# Interface mutations in a minibinder against a MarR family regulator

The starting design was a helical minibinder of 94 residues, set against a DNA-binding MarR family transcriptional regulator from Actinomycetes.

Target sequence: MMLRLPHNEVPRKMRYPSGMTDSSHDSLVDQVPRVARALRRRWAGLLQPWELSPHQARALRVVCTHEGSRLSDVAESLRIAPRSATEVVDILEYRGYVERTPHPHDRRATMVVATPKGRDVRAEIDRARQADAESFFAVLSDRERAALGRTLGKLLADD

Starting binder: SKSEEAEILLAEFKAYILSQEEFKGDKQHDKDADKAIKKIEKYIKKLKKAEKAIEKVGDKDKKALKKLLKYEKYLAYEVKFVIYDFKDLLGGNQ

Computed backbone of the complex, before any changes:
Amino acid sequence: MMLRLPHNEVPRKMRYPSGMTDSSHDSLVDQVPRVARALRRRWAGLLQPWELSPHQARALRVVCTHEGSRLSDVAESLRIAPRSATEVVDILEYRGYVERTPHPHDRRATMVVATPKGRDVRAEIDRARQADAESFFAVLSDRERAALGRTLGKLLADD
Amino acid sequence: SKSEEAEILLAEFKAYILSQEEFKGDKQHDKDADKAIKKIEKYIKKLKKAEKAIEKVGDKDKKALKKLLKYEKYLAYEVKFVIYDFKDLLGGNQ
Repeated sequence: MMLRLPHNEVPRKMRYPSGMTDSSHDSLVDQVPRVARALRRRWAGLLQPWELSPHQARALRVVCTHEGSRLSDVAESLRIAPRSATEVVDILEYRGYVERTPHPHDRRATMVVATPKGRDVRAEIDRARQADAESFFAVLSDRERAALGRTLGKLLADD
Repeated sequence: SKSEEAEILLAEFKAYILSQEEFKGDKQHDKDADKAIKKIEKYIKKLKKAEKAIEKVGDKDKKALKKLLKYEKYLAYEVKFVIYDFKDLLGGNQ
């Protein structure tokens, strides 16, 4: 597993004082990916009522965010191969969430647009995701949550 | 067949899981992997059922055949996405 943070800004493994347990010895470089995986795991489970995979839900969000997307734009936005973008759009179309239409000014291009059903599903999923995030972070006090947000903000500002 | 292709993908996926040295001994990883394997196995069962239905219908009902072929195709895509989603869970590698 590769770190995604700038190398010189990654916290080093902390040398613990005598008397600390091994479980308290976890470094941030190990903990952050574990938290990210926990969130992604919850996200995957959250989608069960709609029978969508995480990649399918992301694709639907991309299509809903843009007013008409080329398949190449979907692939680029999701950072997946063009073949995989075709497959995910095929499934979304089969489900009635998106449809393909000819590009109005470029007959070589196929546009992918969300249907009203697809937009409704995206909105339902967004609400469920927001509620799930509140639940996930509820173990933190308001103060802890605010401090975490500020600390993560410092790390992300280099982008 | 689509079910045979999915069986091959499942075997390759199991080998991939065993190759993840970083996660050896990680109980949550084992649970995540087991869930993914069971999901693929469920899709394979549906693929086999769809293949039997396709054989039974044959050319007798062109509308029913067309629907079954689409269903079979999309079940096969779902197997691929289970694998993609598991790899993305680990860190988004391909």

The binder's third helix supplied most of the interface. Its Tyr74, Tyr77 and Phe81 lay along the target helix bearing Glu87, Ile91 and Tyr94, while its Asp85 met target Ser53, Pro54 and His55. Binder Phe23, Gln28, Asp32 and Leu89 faced the target's cluster of Arg37, Arg40 and Arg41.

All structures and binding outcomes described here were computed, and none came from an assay. Each mutant was built on, and compared with, the best design so far, termed the template.

## E22R and D85R

Binder Glu22 had no lasting target contact, whereas Asp85 hydrogen-bonded to target Ser53 and His55, including the latter's backbone. The mutant was predicted to be a large regression from the template and was discarded. It could not be placed reliably on the target. The likelier cause was D85R, which replaced a compact hydrogen-bond acceptor with a long cation.

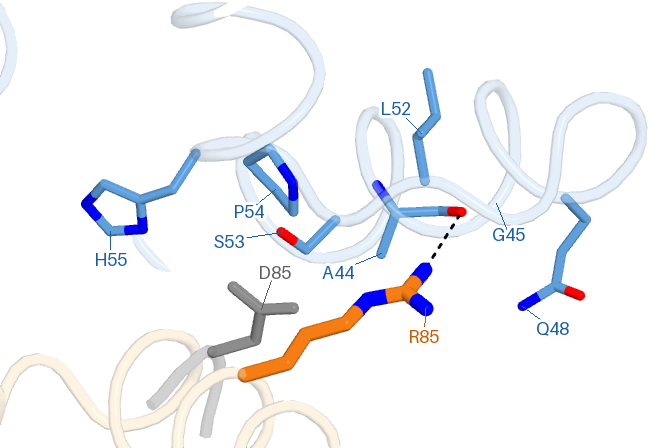
D85R near target Ser53, Pro54 and His55, with the old side chain gray, the new one orange and target residues blue. In every panel, a dashed line is a polar contact in that particular model; some don't hold up in repeat predictions, and the text doesn't count them.

## D32V and Y71L

Binder Asp32 formed a salt bridge with target Arg41, and Tyr71 grazed target Tyr94. Following these mutations, the complex showed severely impaired predicted binding, and neither was kept. Val32 scarcely reached Arg41, and Leu71 remained peripheral. The lost charge pair, valine's poor helix propensity or the missing aromatic ring could each have contributed.

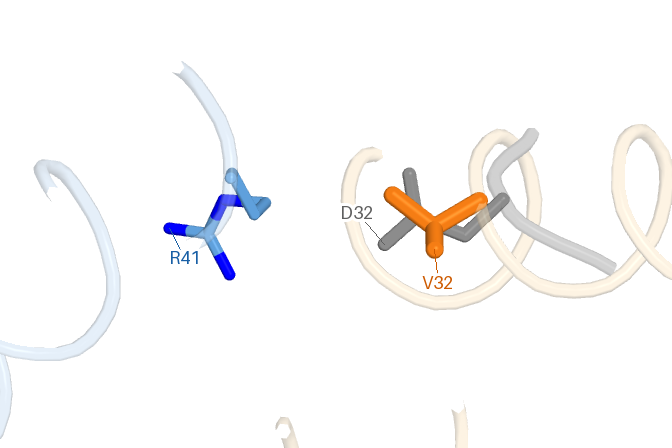
D32V beside target Arg41.

## D32S and L90I

Binder Asp32, the partner of target Arg41, was next mutated with Leu90, which brushed target Arg37 and Arg40. Incorporating the pair hardly altered predicted affinity, and the template stood. Ser32 also lost the salt bridge, while Ile90 stayed marginal. The bridge therefore seemed dispensable, and its loss alone was unlikely to explain the preceding mutant.

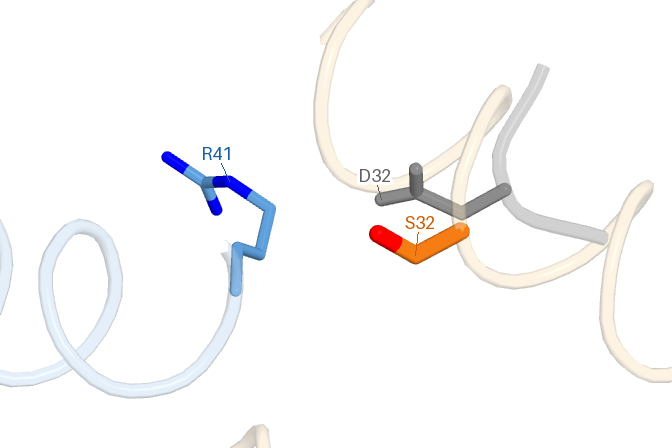
D32S beside target Arg41.

## K46E and Y77N

Binder Lys46 made no steady target contact, while Tyr77 rested on target Glu87, Asp90 and Ile91. The mutations left the binder's modeled hold tighter, and this mutant became the template. Glu46 made no contact either, and Asn77 still touched Glu87 and Ile91. The binder shifted, pairing its Lys73 with target Asp90 and bringing its Glu78 against Ile91. The smaller residue may have let the helix settle better, although a contribution from K46E could not be excluded.

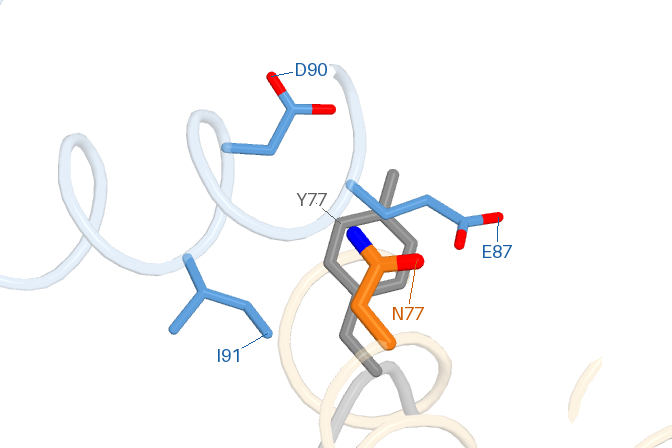
Y77N with target Glu87, Asp90 and Ile91.

## Q28N and A64L

Binder Gln28 leaned on target Arg41, and Ala64 lay outside the interface. When the mutations were modeled, the complex was essentially as stable as before, so the template was retained. Despite a shift in pose, Asn28 preserved the Arg41 contact and Leu64 gained none, consistent with a neutral exchange.

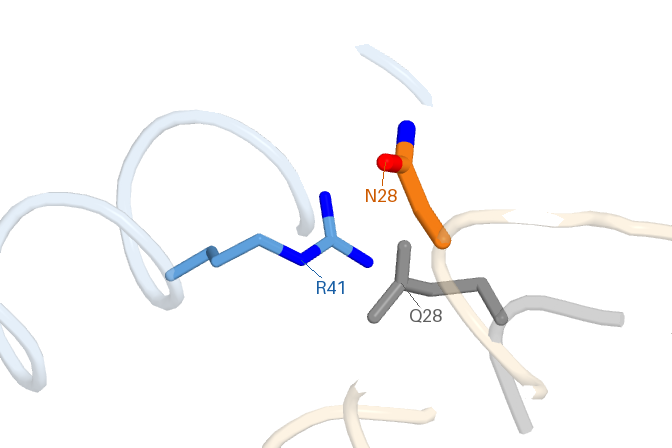
Q28N beside target Arg41.

## Y74L and D85K

Binder Tyr74 now covered target Ile91, Tyr94 and Arg95, while Asp85 still bonded to target Ser53 and His55. The mutant was computed to fall far below the template and was dropped. As with D85R, no reliable pose emerged. This suggested that the site rejected a positive charge at binder position 85, though neither basic residue was tested alone.

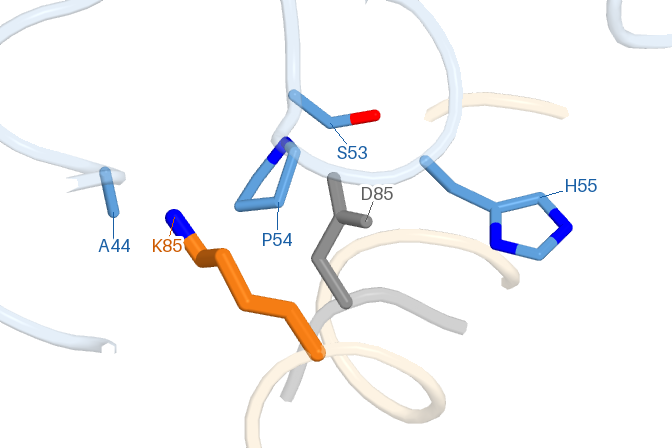
D85K near target Ser53, Pro54 and His55.

## F81S and L90Q

Binder Phe81 sat among target His55, Glu87, Val88 and Ile91, whereas Leu90 only skimmed target Arg40. Following the mutations, the complex showed improved predicted binding, and both were carried forward. Ser81 hydrogen-bonded to target Ser53 and Gln56, while Gln90 remained peripheral. The pose shifted, and binder Asp85 lost one hydrogen bond to His55 but kept the one to its backbone. A small hydroxyl plausibly suited these polar neighbors better than a bulky ring.

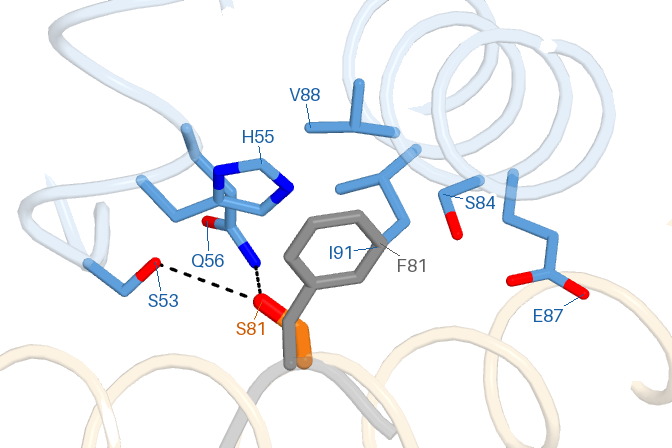
F81S among target Ser53, His55, Gln56, Glu87, Val88 and Ile91.

## Y74F and Y84N

Binder Tyr74 contacted target Ile91, Tyr94 and Arg95, and Tyr84 lay against target His55 and Ile80. Incorporating these mutations sharply reduced expected affinity, and they were rejected. Phe74 kept the same partners, but Asn84 lost touch with the target, and binder Asp85 lost its bond to the His55 backbone. These losses pointed toward Y84N, without excluding a role for the Tyr74 hydroxyl.

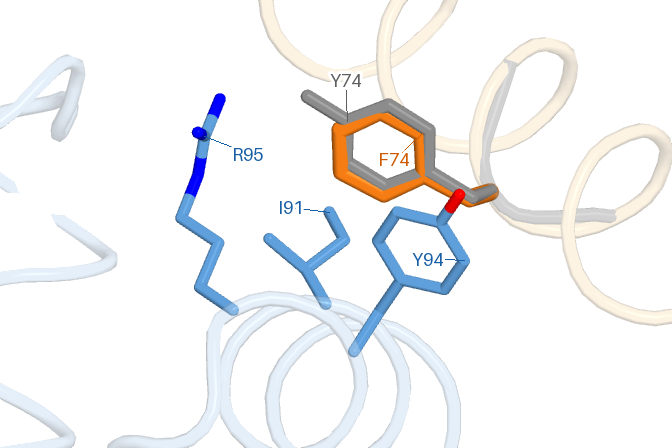
Y74F with target Ile91, Tyr94 and Arg95, the old binder superposed on the new pose.

## H29F and A50V

Neither His29 nor Ala50, both in the binder's second helix, steadily touched the target. Mutating them left the predicted hold tighter, giving a new template. Phe29 and Val50 likewise made no contact, so the interface offered no explanation. The more hydrophobic side chains might have improved packing within the binder.

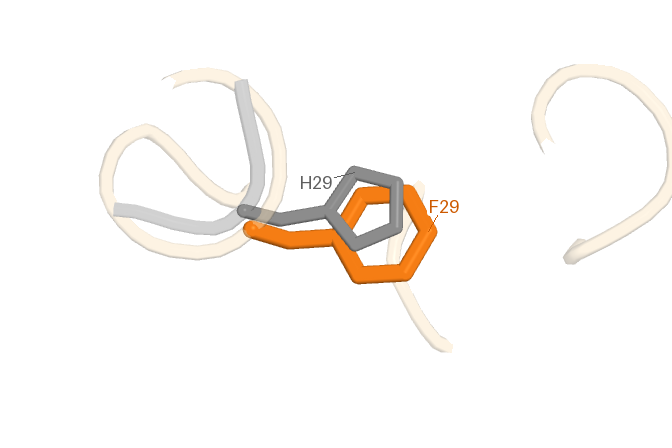
H29F, with no target residue near enough to be drawn.

## E78L and G92Y

Binder Glu78 hydrogen-bonded to target Gln56 and touched target Ile91, while the loop residue Gly92 had no target partner. When these mutations were modeled, the complex was largely unaffected, and they were not adopted. Leu78 retained only the Ile91 contact, and Tyr92 made none. Nonpolar packing may have compensated for the lost hydrogen bond.

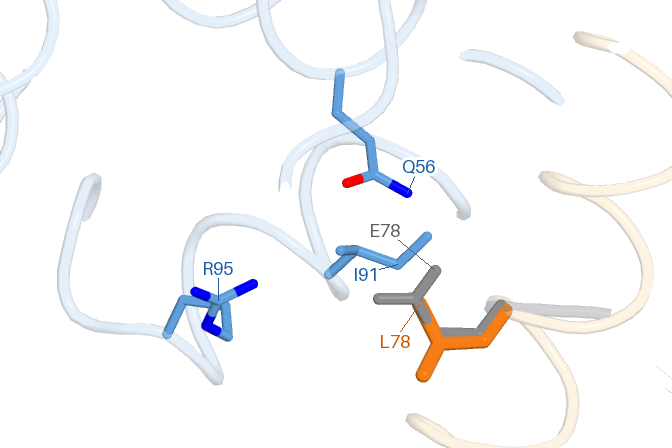
E78L with target Gln56, Ile91 and Arg95.

## N77R and K80Y

Binder Asn77 touched target Glu87 and Ile91, and Lys80 formed a salt bridge with Glu87 despite lying near target Arg83. The prediction was a large regression from the template, which stayed in place. Arg77 paired with target Asp90, but Tyr80 made no steady contact, the pose moved, and binder Tyr84 left target Ile80. The new charge pair apparently could not offset the lost lysine, renewed bulk at position 77, or both.

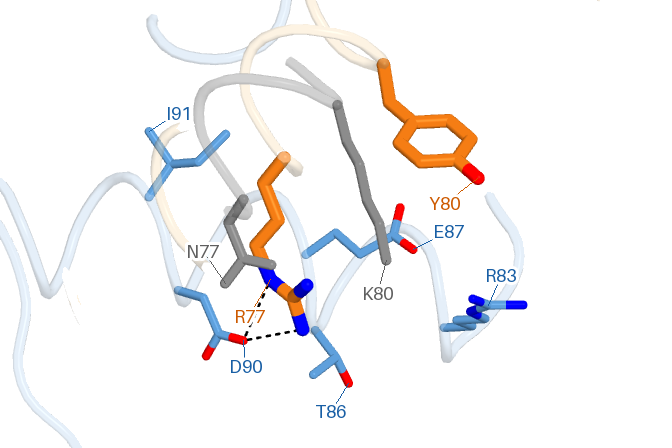
N77R and K80Y with target Arg83, Glu87, Asp90 and Ile91.

## K70M and Y74M

Binder Lys70 and Tyr74 both rested on target Tyr94, with Tyr74 also reaching target Ile91 and Arg95. Following their replacement, the complex showed impaired predicted binding, and the mutant was set aside. Both methionines touched Tyr94, but Met74 missed Arg95, and in the shifted pose binder Ser81 lost its bond to target Ser53. A flexible chain probably covered this surface less well than a ring.

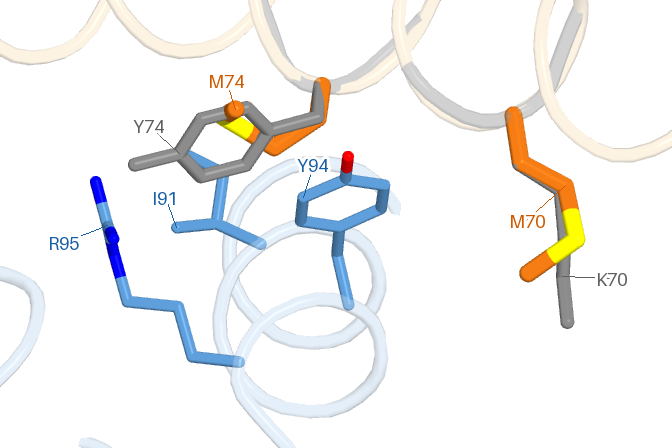
Y74M and K70M with target Ile91, Tyr94 and Arg95, the old binder superposed on the new pose.

## K70W and Y74E

The same two binder residues, both contacting target Tyr94, were changed to tryptophan and glutamate. Incorporating them greatly reduced computed affinity, so the template was kept. Trp70 lay against target Glu93 and Tyr94. Glu74 formed a salt bridge with target Arg95 but abandoned target Ile91, and binder Ser81 again lost target Ser53. Charge pairing appeared a poor substitute for aromatic packing, although the bulky tryptophan may have shared responsibility.

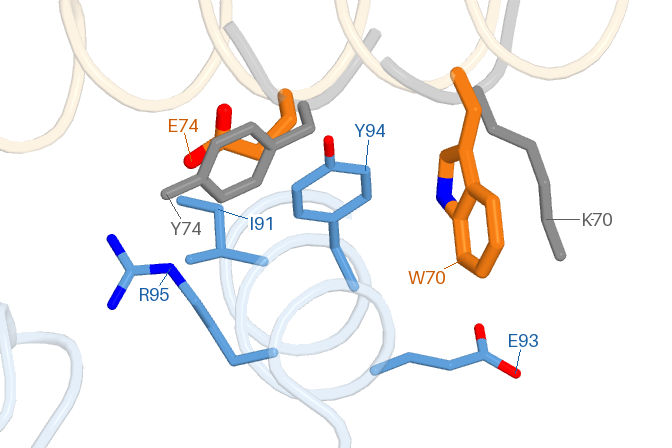
Y74E and K70W with target Ile91, Glu93, Tyr94 and Arg95.

## Q28E and E78Q

Binder Gln28 touched target Arg41, while Glu78 engaged target Gln56 and Ile91. The mutations left the modeled hold about as it was and were not retained. Gln78 preserved both contacts, suggesting that a negative charge was unnecessary there. Binder Glu28 and Asp26 gained salt bridges to target Arg41 and Arg37, respectively, perhaps offset by the cost of desolvating the charges.

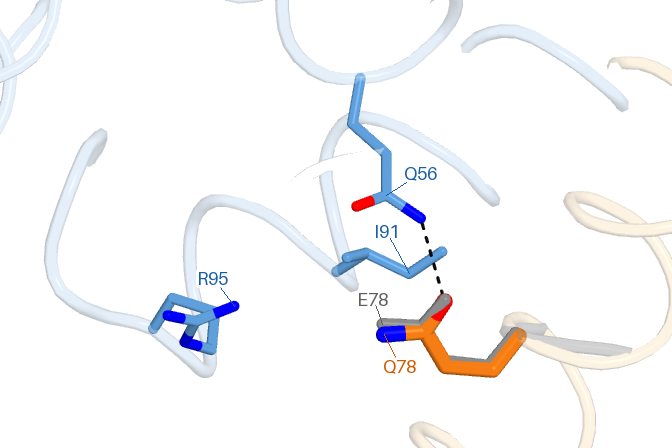
E78Q with target Gln56, Ile91 and Arg95.

## E78R and Y84K

Binder Glu78 bonded to target Gln56, and Tyr84 spanned target His55 and Ile80. When these mutations were modeled, the complex was strongly destabilized, and both were rejected. Arg78 traded Gln56 for a salt bridge with target Glu51, while Lys84 retained only His55. Binder Ser81 lost its bond to target Ser53, and binder Asp85 its bond to the His55 backbone. That last loss echoed the Y84N mutant and implicated removal of Tyr84, though Arg78 may also have interfered.

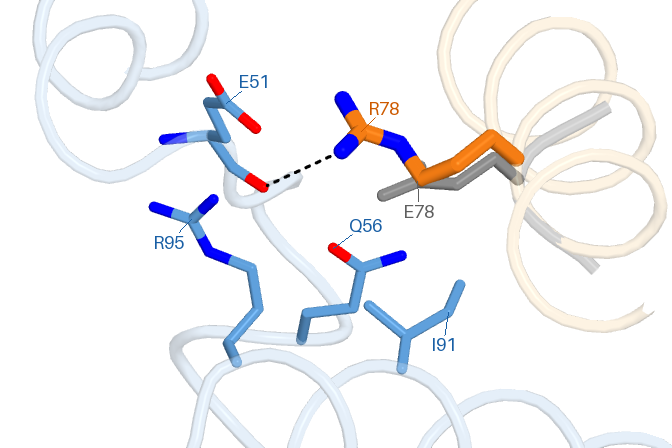
E78R with target Glu51, Gln56, Ile91 and Arg95.

## The final design and the target's preferences

The best design carried H29F, K46E, A50V, Y77N, F81S and L90Q. It had a confidently modeled interface and was predicted to bind far better than the starting design.

Final binder: SKSEEAEILLAEFKAYILSQEEFKGDKQFDKDADKAIKKIEKYIKELKKVEKAIEKVGDKDKKALKKLLKYEKYLANEVKSVIYDFKDLQGGNQ

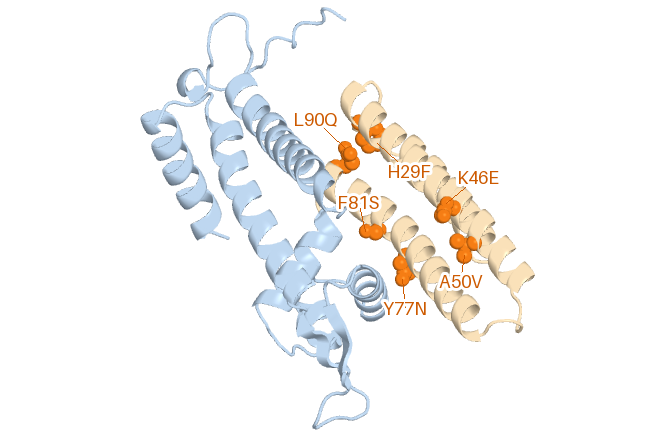
The final complex, with the target pale blue, the binder pale orange and side chains that differ from the start as orange spheres.

Because mutations came in pairs, preferences at single positions remained inferences. The predictions favored an interface carried by the binder's third helix, with tyrosine at position 74 over target Ile91, Tyr94 and Arg95, and tyrosine at 84 against target His55 and Ile80. They favored compact polar side chains at 77 and 81, and aspartate at 85 to accept hydrogen bonds from target Ser53 and the His55 backbone. Binder lysines at 73 and 80 complemented target Asp90 and Glu87, and hydrophobic residues at 29 and 50 jointly helped without touching the target.

Binder position 78 tolerated glutamate, glutamine or leucine, and extra salt bridges to the target's arginine cluster brought no evident gain. The predictions disfavored designs that placed basic residues at 77, 78 or 85, removed binder Lys80, or replaced the tyrosine at 74 or 84, even when a new salt bridge formed in exchange.